# Nanobody design against a Lachnospiraceae sporulation protein

The nanobody covered a tyrosine-rich surface, formed by two strand segments and their adjoining loops, on a sporulation protein from a Lachnospiraceae bacterium. The target sequence may represent one domain of that protein.

Target: MKRKPISYVSEHFNLPQDIINGACIVTSYGNRYVYIENYKGIMEYTDDFIRIQGKNCKVLIKGKSLSIYYYGDNDMRVDGKIESVNYTI

Starting nanobody: QVQLQESGGGLVQAGGSLRLSCAASGRTSGILIMGWFRQAPGKEREFVAAIDIFLGSTKYVDSVKGRFTISRDNSKNTVYLEMNSLKPEDTAVYYCGAVNSNLLDDITPESLNYWGQGTQVTVSS

Computed backbone of the complex, before any changes:
Amino acid sequence: MKRKPISYVSEHFNLPQDIINGACIVTSYGNRYVYIENYKGIMEYTDDFIRIQGKNCKVLIKGKSLSIYYYGDNDMRVDGKIESVNYTI
Amino acid sequence: QVQLQESGGGLVQAGGSLRLSCAASGRTSGILIMGWFRQAPGKEREFVAAIDIFLGSTKYVDSVKGRFTISRDNSKNTVYLEMNSLKPEDTAVYYCGAVNSNLLDDITPESLNYWGQGTQVTVSS
Repeated sequence: MKRKPISYVSEHFNLPQDIINGACIVTSYGNRYVYIENYKGIMEYTDDFIRIQGKNCKVLIKGKSLSIYYYGDNDMRVDGKIESVNYTI
Repeated sequence: QVQLQESGGGLVQAGGSLRLSCAASGRTSGILIMGWFRQAPGKEREFVAAIDIFLGSTKYVDSVKGRFTISRDNSKNTVYLEMNSLKPEDTAVYYCGAVNSNLLDDITPESLNYWGQGTQVTVSS
């Protein structure tokens, strides 16, 4: 028996599995702010793109005049003229 | 284009103190960590100390713990290295460096994006 249905999926009936596993949560506020939760760190920070490491994926934010407003142990905020938010491996 | 300018090096007697400064100018928005490396004649450049620009957390090589203190003045885009209880073994060219990542296992010469030109520190016995 490889999985318990309750421990894997249904312990919280309406919770996505990626929240349970600590996946990155990316919230866009128009094209001016991106808020990222559950990130592991910042791989590369430039004016034109910011590459963020998550647990299972990477988040690439492209734009102009990008800046990190803040980052803490578990979350961060990116400001600027956001042009795209992409997920990569 | 980030420019790093070190200052504060010089000649000092053993047991003395010296304060190094590194001022960053140009496009400083991409800097997450700043720090110091040193290179003695005939040796490879070695890590000394680093500070995270946003969190303020610090890291030191074991040989300088308790003697050196790294700090930052955000309003001046400047980091400092306060060097106390100096020893002849601390004689080296001290380089300021900066990196645009905070996911470094080790802070090594290969991982830094920007370097200053270095400042000489000489500790006489």

Numbering is sequential along each chain and follows no antibody scheme. All structures and outcomes here were computed, and none was checked by experiment.

In the starting model, the binder's CDR3 ran along target Gly41 to Tyr45, with Asn100 and Asn102 forming backbone-to-backbone hydrogen bonds. CDR1 met target Ile42, Tyr45 and Asp47, the last through a salt bridge from binder Arg27. CDR2 covered target Ile68, Tyr70 and Tyr71. This design was the first running best.

## 1. Serine 29 to phenylalanine and aspartate 52 to valine

Binder Ser29 hydrogen-bonded to target Asp47 and, through backbone, to Tyr45. Binder Asp52 lay against target Tyr71 and hydrogen-bonded to it.

Predicted affinity fell sharply, and the variant was dropped. It had no reliable bound structure. Neither new side chain can hydrogen-bond, which may explain the loss, but their effects could not be separated.

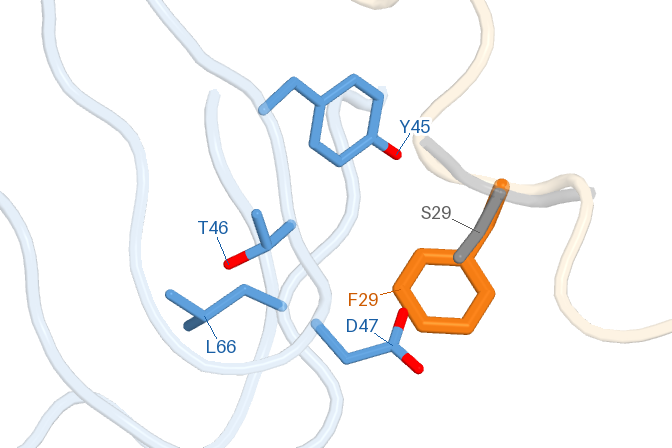
Serine 29 to phenylalanine near target Tyr45, Thr46 and Asp47, with the old side chain gray, the new one orange and target residues blue. Only one of the repeated predictions is pictured each time, with dashes for its possible hydrogen bonds; some don't hold up in repeat predictions, and the text doesn't count them.

## 2. Serine 101 to lysine and asparagine 102 to tyrosine

In CDR3, Ser101 touched target Met43 and hydrogen-bonded to the backbone of Ile42 and Met43. Binder Asn102 rested on target Ile42 and bonded to its backbone.

The pair was computed to be strongly unfavorable and was discarded. No convincing complex emerged. Two larger side chains may have disturbed the close pairing of the backbones, though either alone could have been responsible.

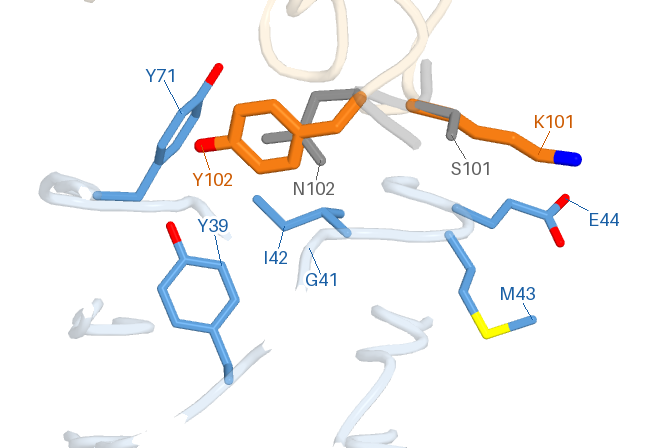
Serine 101 to lysine and asparagine 102 to tyrosine beside target Ile42, Met43 and Tyr71.

## 3. Serine 101 to phenylalanine

This mutation replaced only binder Ser101, whose partners were the target's Ile42 and Met43.

The variant ranked higher and became the running best. Phe101 lay against Met43 without the serine's hydrogen bonds. Binder Leu32 gained contact with target Ile68 and binder Asn102 with Tyr71, while binder Leu103 left Gly41, Ile42 and Met43. Aromatic rings pair well with methionine, which may have offset the lost bonds.

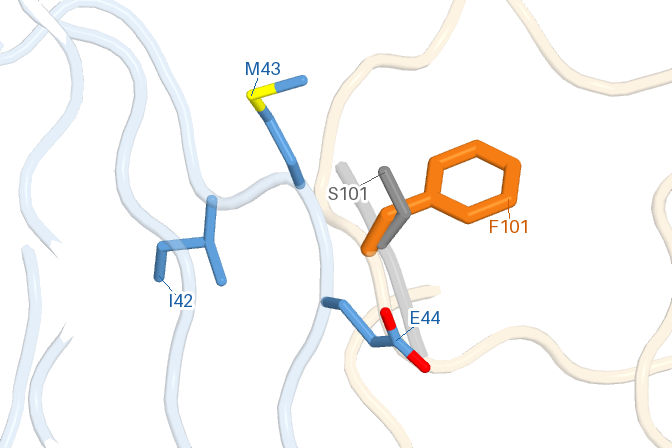
Serine 101 to phenylalanine beside target Ile42, Met43 and Glu44.

## 4. Phenylalanine 54 to isoleucine and asparagine 102 to aspartate

Binder Phe54 sat against target Tyr70 and Tyr71. Binder Asn102 bonded to the Ile42 backbone and touched both Ile42 and Tyr71.

Together the mutations were predicted to destabilize the complex severely, and neither was kept. The binder could not be placed with confidence. Aspartate lacks the amide that lets asparagine donate to a backbone carbonyl, and isoleucine branches near the main chain, so either could have fitted poorly.

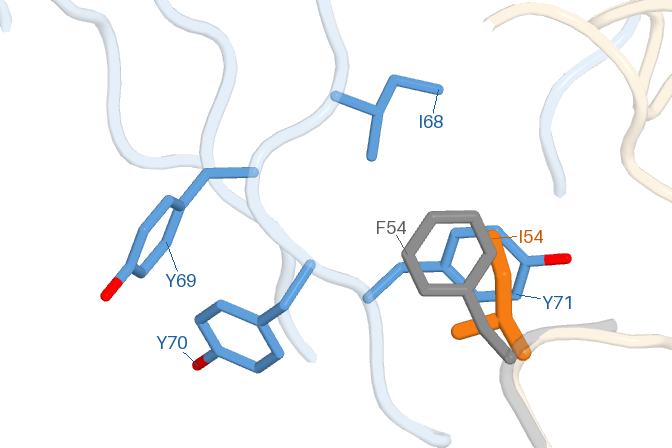
Phenylalanine 54 to isoleucine near target Ile68, Tyr70 and Tyr71.

## 5. Aspartate 52 to methionine

The binder's Asp52, in CDR2, contacted and hydrogen-bonded to target Tyr71.

Methionine was predicted to be very harmful, so aspartate stayed. The model gave no dependable binding arrangement. As in variant 1, a nonpolar side chain had replaced the carboxylate, suggesting that Tyr71 needed a compact hydrogen-bonding partner here.

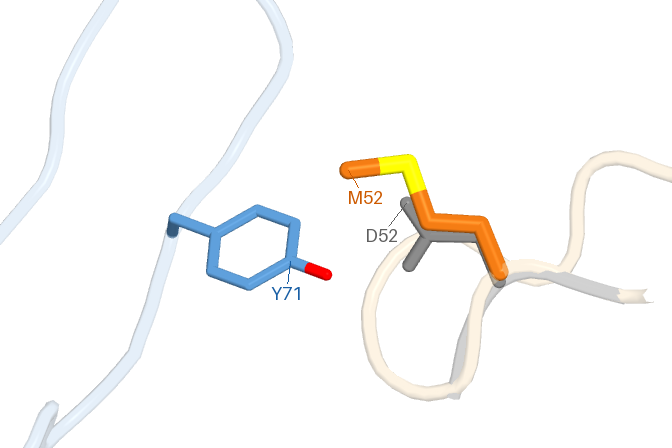
Aspartate 52 to methionine beside target Tyr71.

## 6. Leucine 55 to arginine

Binder Leu55 rested against target Tyr71 and Gly72, at the start of a loop.

Predicted affinity rose, and the mutation was carried forward. Arg55 kept both contacts and reached target Asp73 to form a salt bridge. Binder Leu32 gained a backbone hydrogen bond to Tyr71, and binder Asn102 a hydrogen bond to Tyr39. Arginine probably suited the spot because its long stem could cover the tyrosine while its charged tip met the acid.

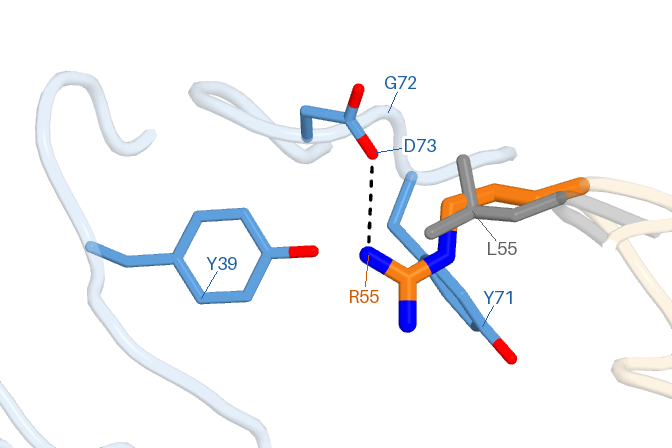
Leucine 55 to arginine near target Tyr71, Gly72 and Asp73.

## 7. Phenylalanine 101 to asparagine

The ring of binder Phe101 touched only target Met43.

This variant ranked lower, and phenylalanine was retained. Asn101 still touched Met43 and added a hydrogen bond to its backbone. Binder Ser29 gained contact with target Tyr45, and binder Leu103 with Gly41 and Gln53. However, the two hydrogen bonds gained in variant 6 disappeared, as did the contact between binder Leu32 and target Ile68. Those losses may have outweighed the gains.

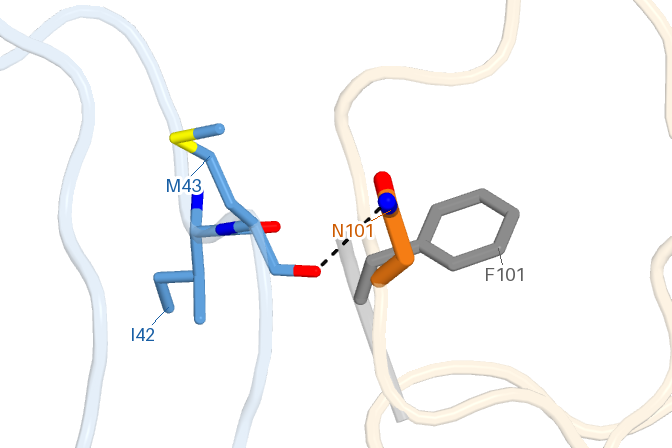
Phenylalanine 101 to asparagine beside target Ile42 and Met43.

## 8. Glycine 30 to asparagine and phenylalanine 54 to arginine

Binder Gly30 only grazed target Tyr45, while binder Phe54 leaned on Tyr70 and Tyr71.

The combination was computed to be favorable and became the running best. Asn30 contacted Tyr45 and Thr46 and hydrogen-bonded to the Tyr45 backbone. Arg54 stayed against Tyr71 and bonded to the Ile68 backbone. Binder Arg55 gained a bond to the Gly72 backbone, and binder Leu103 touched Gly41. In exchange, binder Ser29 and Leu32 lost their backbone hydrogen bonds, and Leu32 left Ile68.

Both new side chains could satisfy exposed target backbone, a plausible benefit, but neither mutation was tested alone.

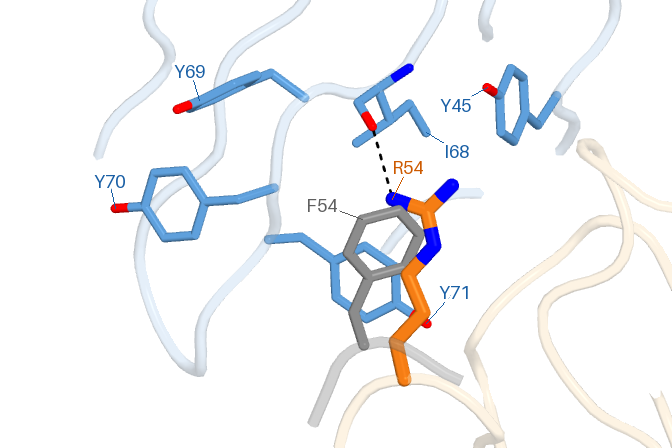
Phenylalanine 54 to arginine near target Ile68, Tyr70 and Tyr71.

## 9. Arginine 55 to valine

Binder Arg55 lay along target Tyr71, bonded to the Gly72 backbone and formed a salt bridge with Asp73.

The variant ranked far lower and was set aside, with no trustworthy complex to inspect. Leucine had been tolerated here earlier, so lost charge seemed an incomplete explanation. Valine may have been too short to cover Tyr71, or its branching may have strained the loop.

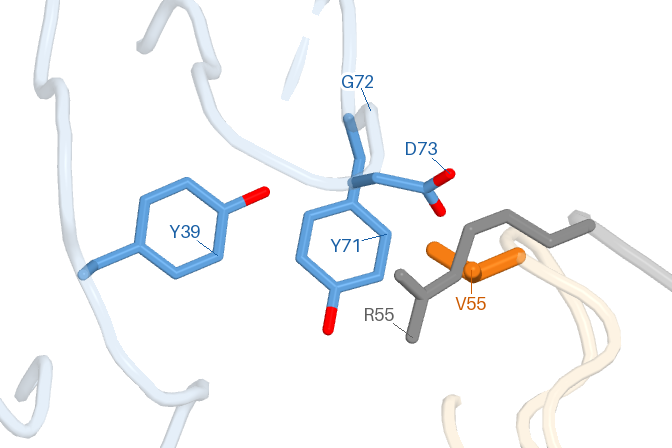
Arginine 55 to valine near target Tyr71, Gly72 and Asp73.

## 10. Leucine 32 to threonine and phenylalanine 101 to glutamine

Binder Leu32 nestled among target Ile42, Tyr45 and Tyr71, and binder Phe101 lay against Met43.

A large drop in predicted affinity followed, and both mutations were rejected. The binder's position became uncertain. Each mutation put a polar group against hydrophobic target side chains, and threonine may also have left a gap. Their separate costs were unknown.

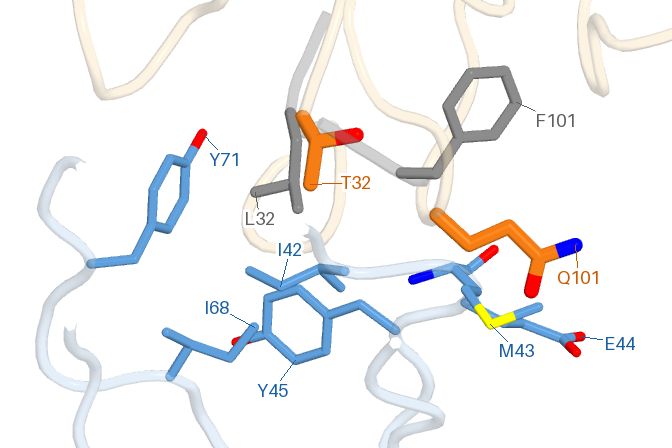
Leucine 32 to threonine and phenylalanine 101 to glutamine near target Ile42, Met43, Tyr45 and Tyr71.

## 11. Arginine 55 to leucine

This mutation restored the starting residue in place of binder Arg55, which engaged target Tyr71, Gly72 and Asp73.

It was predicted to be harmless but no better, so the running best kept arginine. Leu55 touched only Tyr71. Hydrogen bonds from binder Asn30 to the Tyr45 backbone and from binder Asn102 to Tyr39 also vanished. The salt bridge thus appeared dispensable in this background, perhaps because covering Tyr71 mattered more.

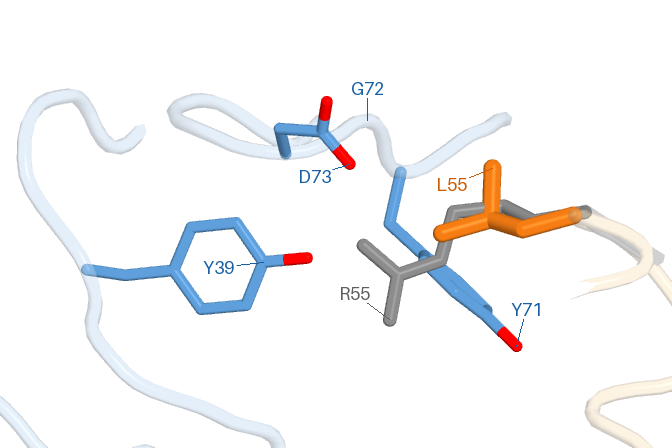
Arginine 55 to leucine near target Tyr71, Gly72 and Asp73.

## 12. Valine 99 to threonine

Binder Val99, just before the CDR3 residues that paired with the target strand, had no steady target contact.

The mutation was computed to be highly unfavorable and was not adopted. No well-defined complex was found. The contacts did not explain this, although an indirect effect on the shape of CDR3 was possible.

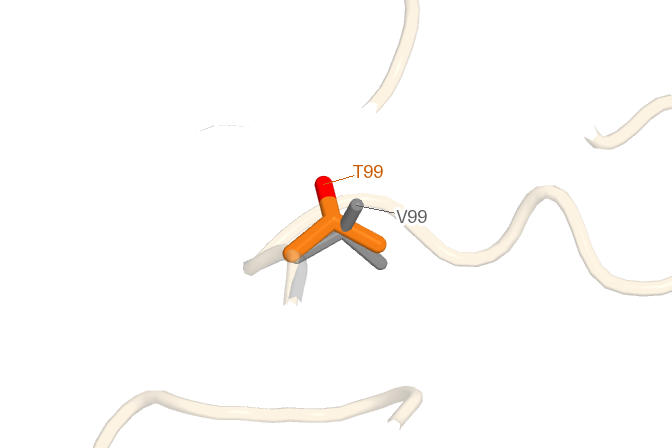
Valine 99 to threonine, with no target residue close enough to be drawn.

## 13. Leucine 103 to proline

Binder Leu103 touched target Gly41 and directly followed the backbone-bonded Asn102.

Proline was predicted to destabilize the complex greatly, and leucine remained. The variant lacked a credible binding position. Proline restricts the main chain and has no amide hydrogen, so it may have bent CDR3 away from the target strand.

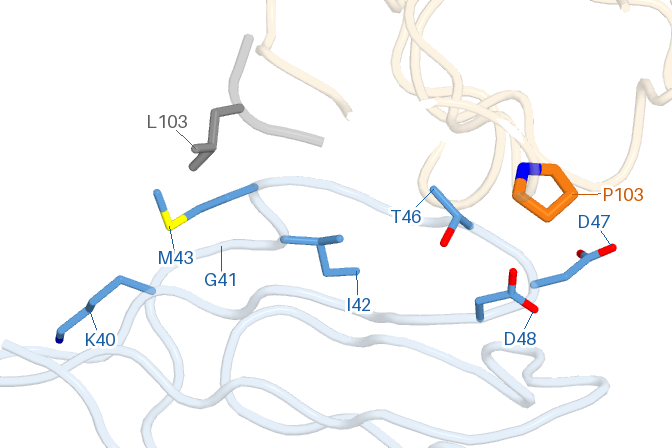
Leucine 103 to proline near target Gly41, Ile42 and Met43.

## 14. Leucine 32 to phenylalanine

The binder's Leu32 bridged the two target segments, contacting Ile42 and Tyr45 on one and Tyr71 on the other.

Predicted affinity fell steeply, leaving the running best unchanged. The model could not settle on a complex. Phenylalanine is also hydrophobic, so the likely problem was shape, with a larger, rigid ring crowding a space that leucine fitted.

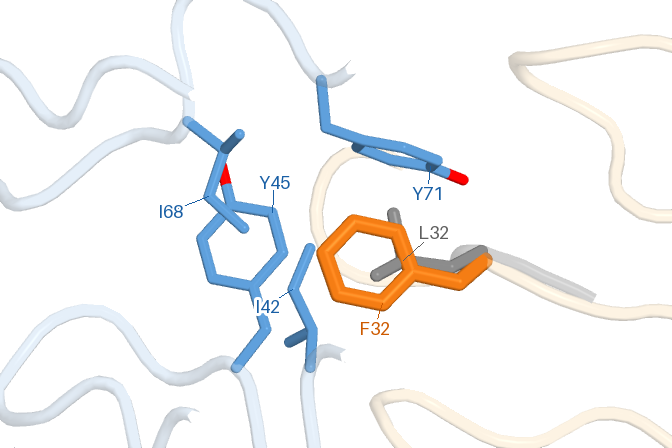
Leucine 32 to phenylalanine among target Ile42, Tyr45, Ile68 and Tyr71.

## 15. Valine 99 to threonine and phenylalanine 101 to serine

Binder Val99 had no lasting partner on the target, and binder Phe101 rested on Met43.

The pair was predicted to be helpful and gave a new running best. Thr99 made no steady target contact either. Ser101 touched Met43 and hydrogen-bonded to the Ile42 backbone, and binder Leu103 regained Met43. Binder Arg55 lost its bond to Gly72, and binder Asn102 its bond to Tyr39.

Thr99 had fared very badly alongside Phe101 in variant 12, yet phenylalanine had outranked serine alongside Val99 in variant 3. The two positions therefore appeared coupled, possibly through loop shape, although other residues had also changed since variant 3.

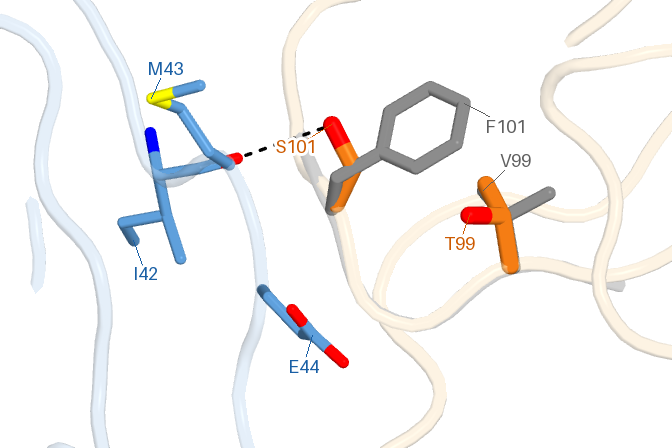
Valine 99 to threonine and phenylalanine 101 to serine, with target Ile42, Met43 and Glu44.

## 16. Asparagine 30 to methionine and serine 101 to isoleucine

Binder Asn30 now simply lay against target Tyr45. Binder Ser101 contacted Met43 and bonded to the Ile42 backbone.

The variant ranked much lower and was abandoned. Its bound structure was unreliable. Isoleucine could not supply the serine's side-chain hydrogen bond and may have crowded CDR3, but Met30 could also have been the cause.

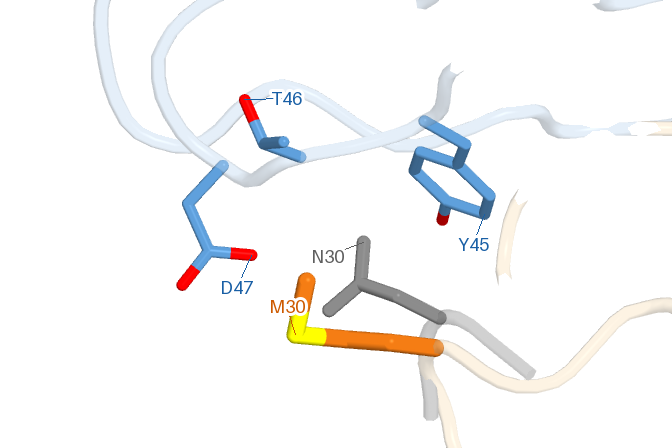
Asparagine 30 to methionine near target Tyr45, Thr46 and Asp47.

## 17. Leucine 32 to phenylalanine and arginine 55 to leucine

Binder Leu32 sat among target Ile42, Tyr45 and Tyr71. Binder Arg55 ran along Tyr71 to Asp73 and formed a salt bridge with the aspartate.

These mutations were predicted to be severely harmful and were not kept. No clear binding mode remained. Phe32 was the likelier cause, since on the previous running best it had been very costly alone, whereas Leu55 had been neutral.

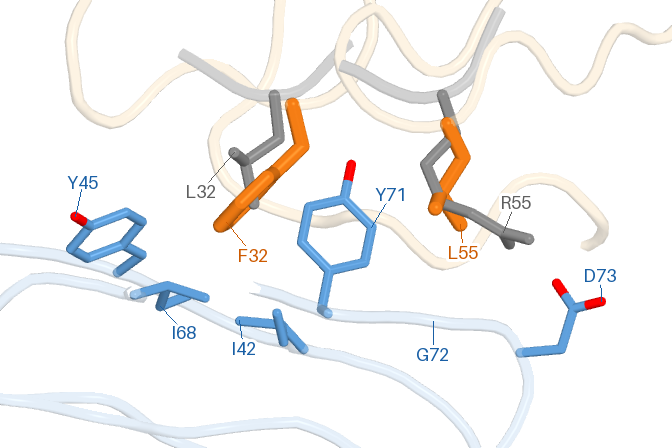
Leucine 32 to phenylalanine and arginine 55 to leucine near target Ile42, Tyr45, Tyr71 and Asp73.

## The best design

Variant 15 was the best overall, ranking far above the start with a confidently predicted interface. It carried four mutations: glycine 30 to asparagine, phenylalanine 54 to arginine, leucine 55 to arginine and valine 99 to threonine. Position 101 had returned to serine.

Final nanobody: QVQLQESGGGLVQAGGSLRLSCAASGRTSNILIMGWFRQAPGKEREFVAAIDIRRGSTKYVDSVKGRFTISRDNSKNTVYLEMNSLKPEDTAVYYCGATNSNLLDDITPESLNYWGQGTQVTVSS

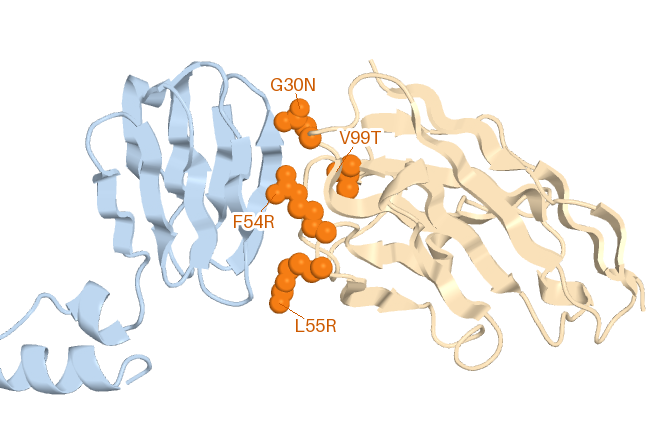
The whole final complex, with the target pale blue, the binder pale orange and side chains that differ from the start as orange spheres.

## What this target wants from a binder

The predictions favored a CDR3 paired with the target backbone at Ile42 and Tyr45 through binder Asn102 and Asn100, with Leu103 covering Gly41 and Met43. Position 101, against Met43, did well as phenylalanine alongside Val99 or as serine alongside Thr99, so these positions are best chosen together.

Target Tyr71 was the other focus. The models favored a leucine-sized hydrophobe at binder position 32, a hydrogen-bonding aspartate at 52, and a side chain at 55 long enough to cover the ring. Arginine there also reached Asp73, though leucine later did about as well. Arg54, bonded to the Ile68 backbone, and Asn30, against Tyr45, were favored as a pair. Binder Arg27 formed a salt bridge with target Asp47 in both the starting and final models but was never varied.

The predictions argued against phenylalanine at binder position 32, nonpolar replacements at 52, valine at 55, proline at 103 and Thr99 combined with Phe101. Replacing Asn102 also looked risky, though it was only tried alongside other mutations.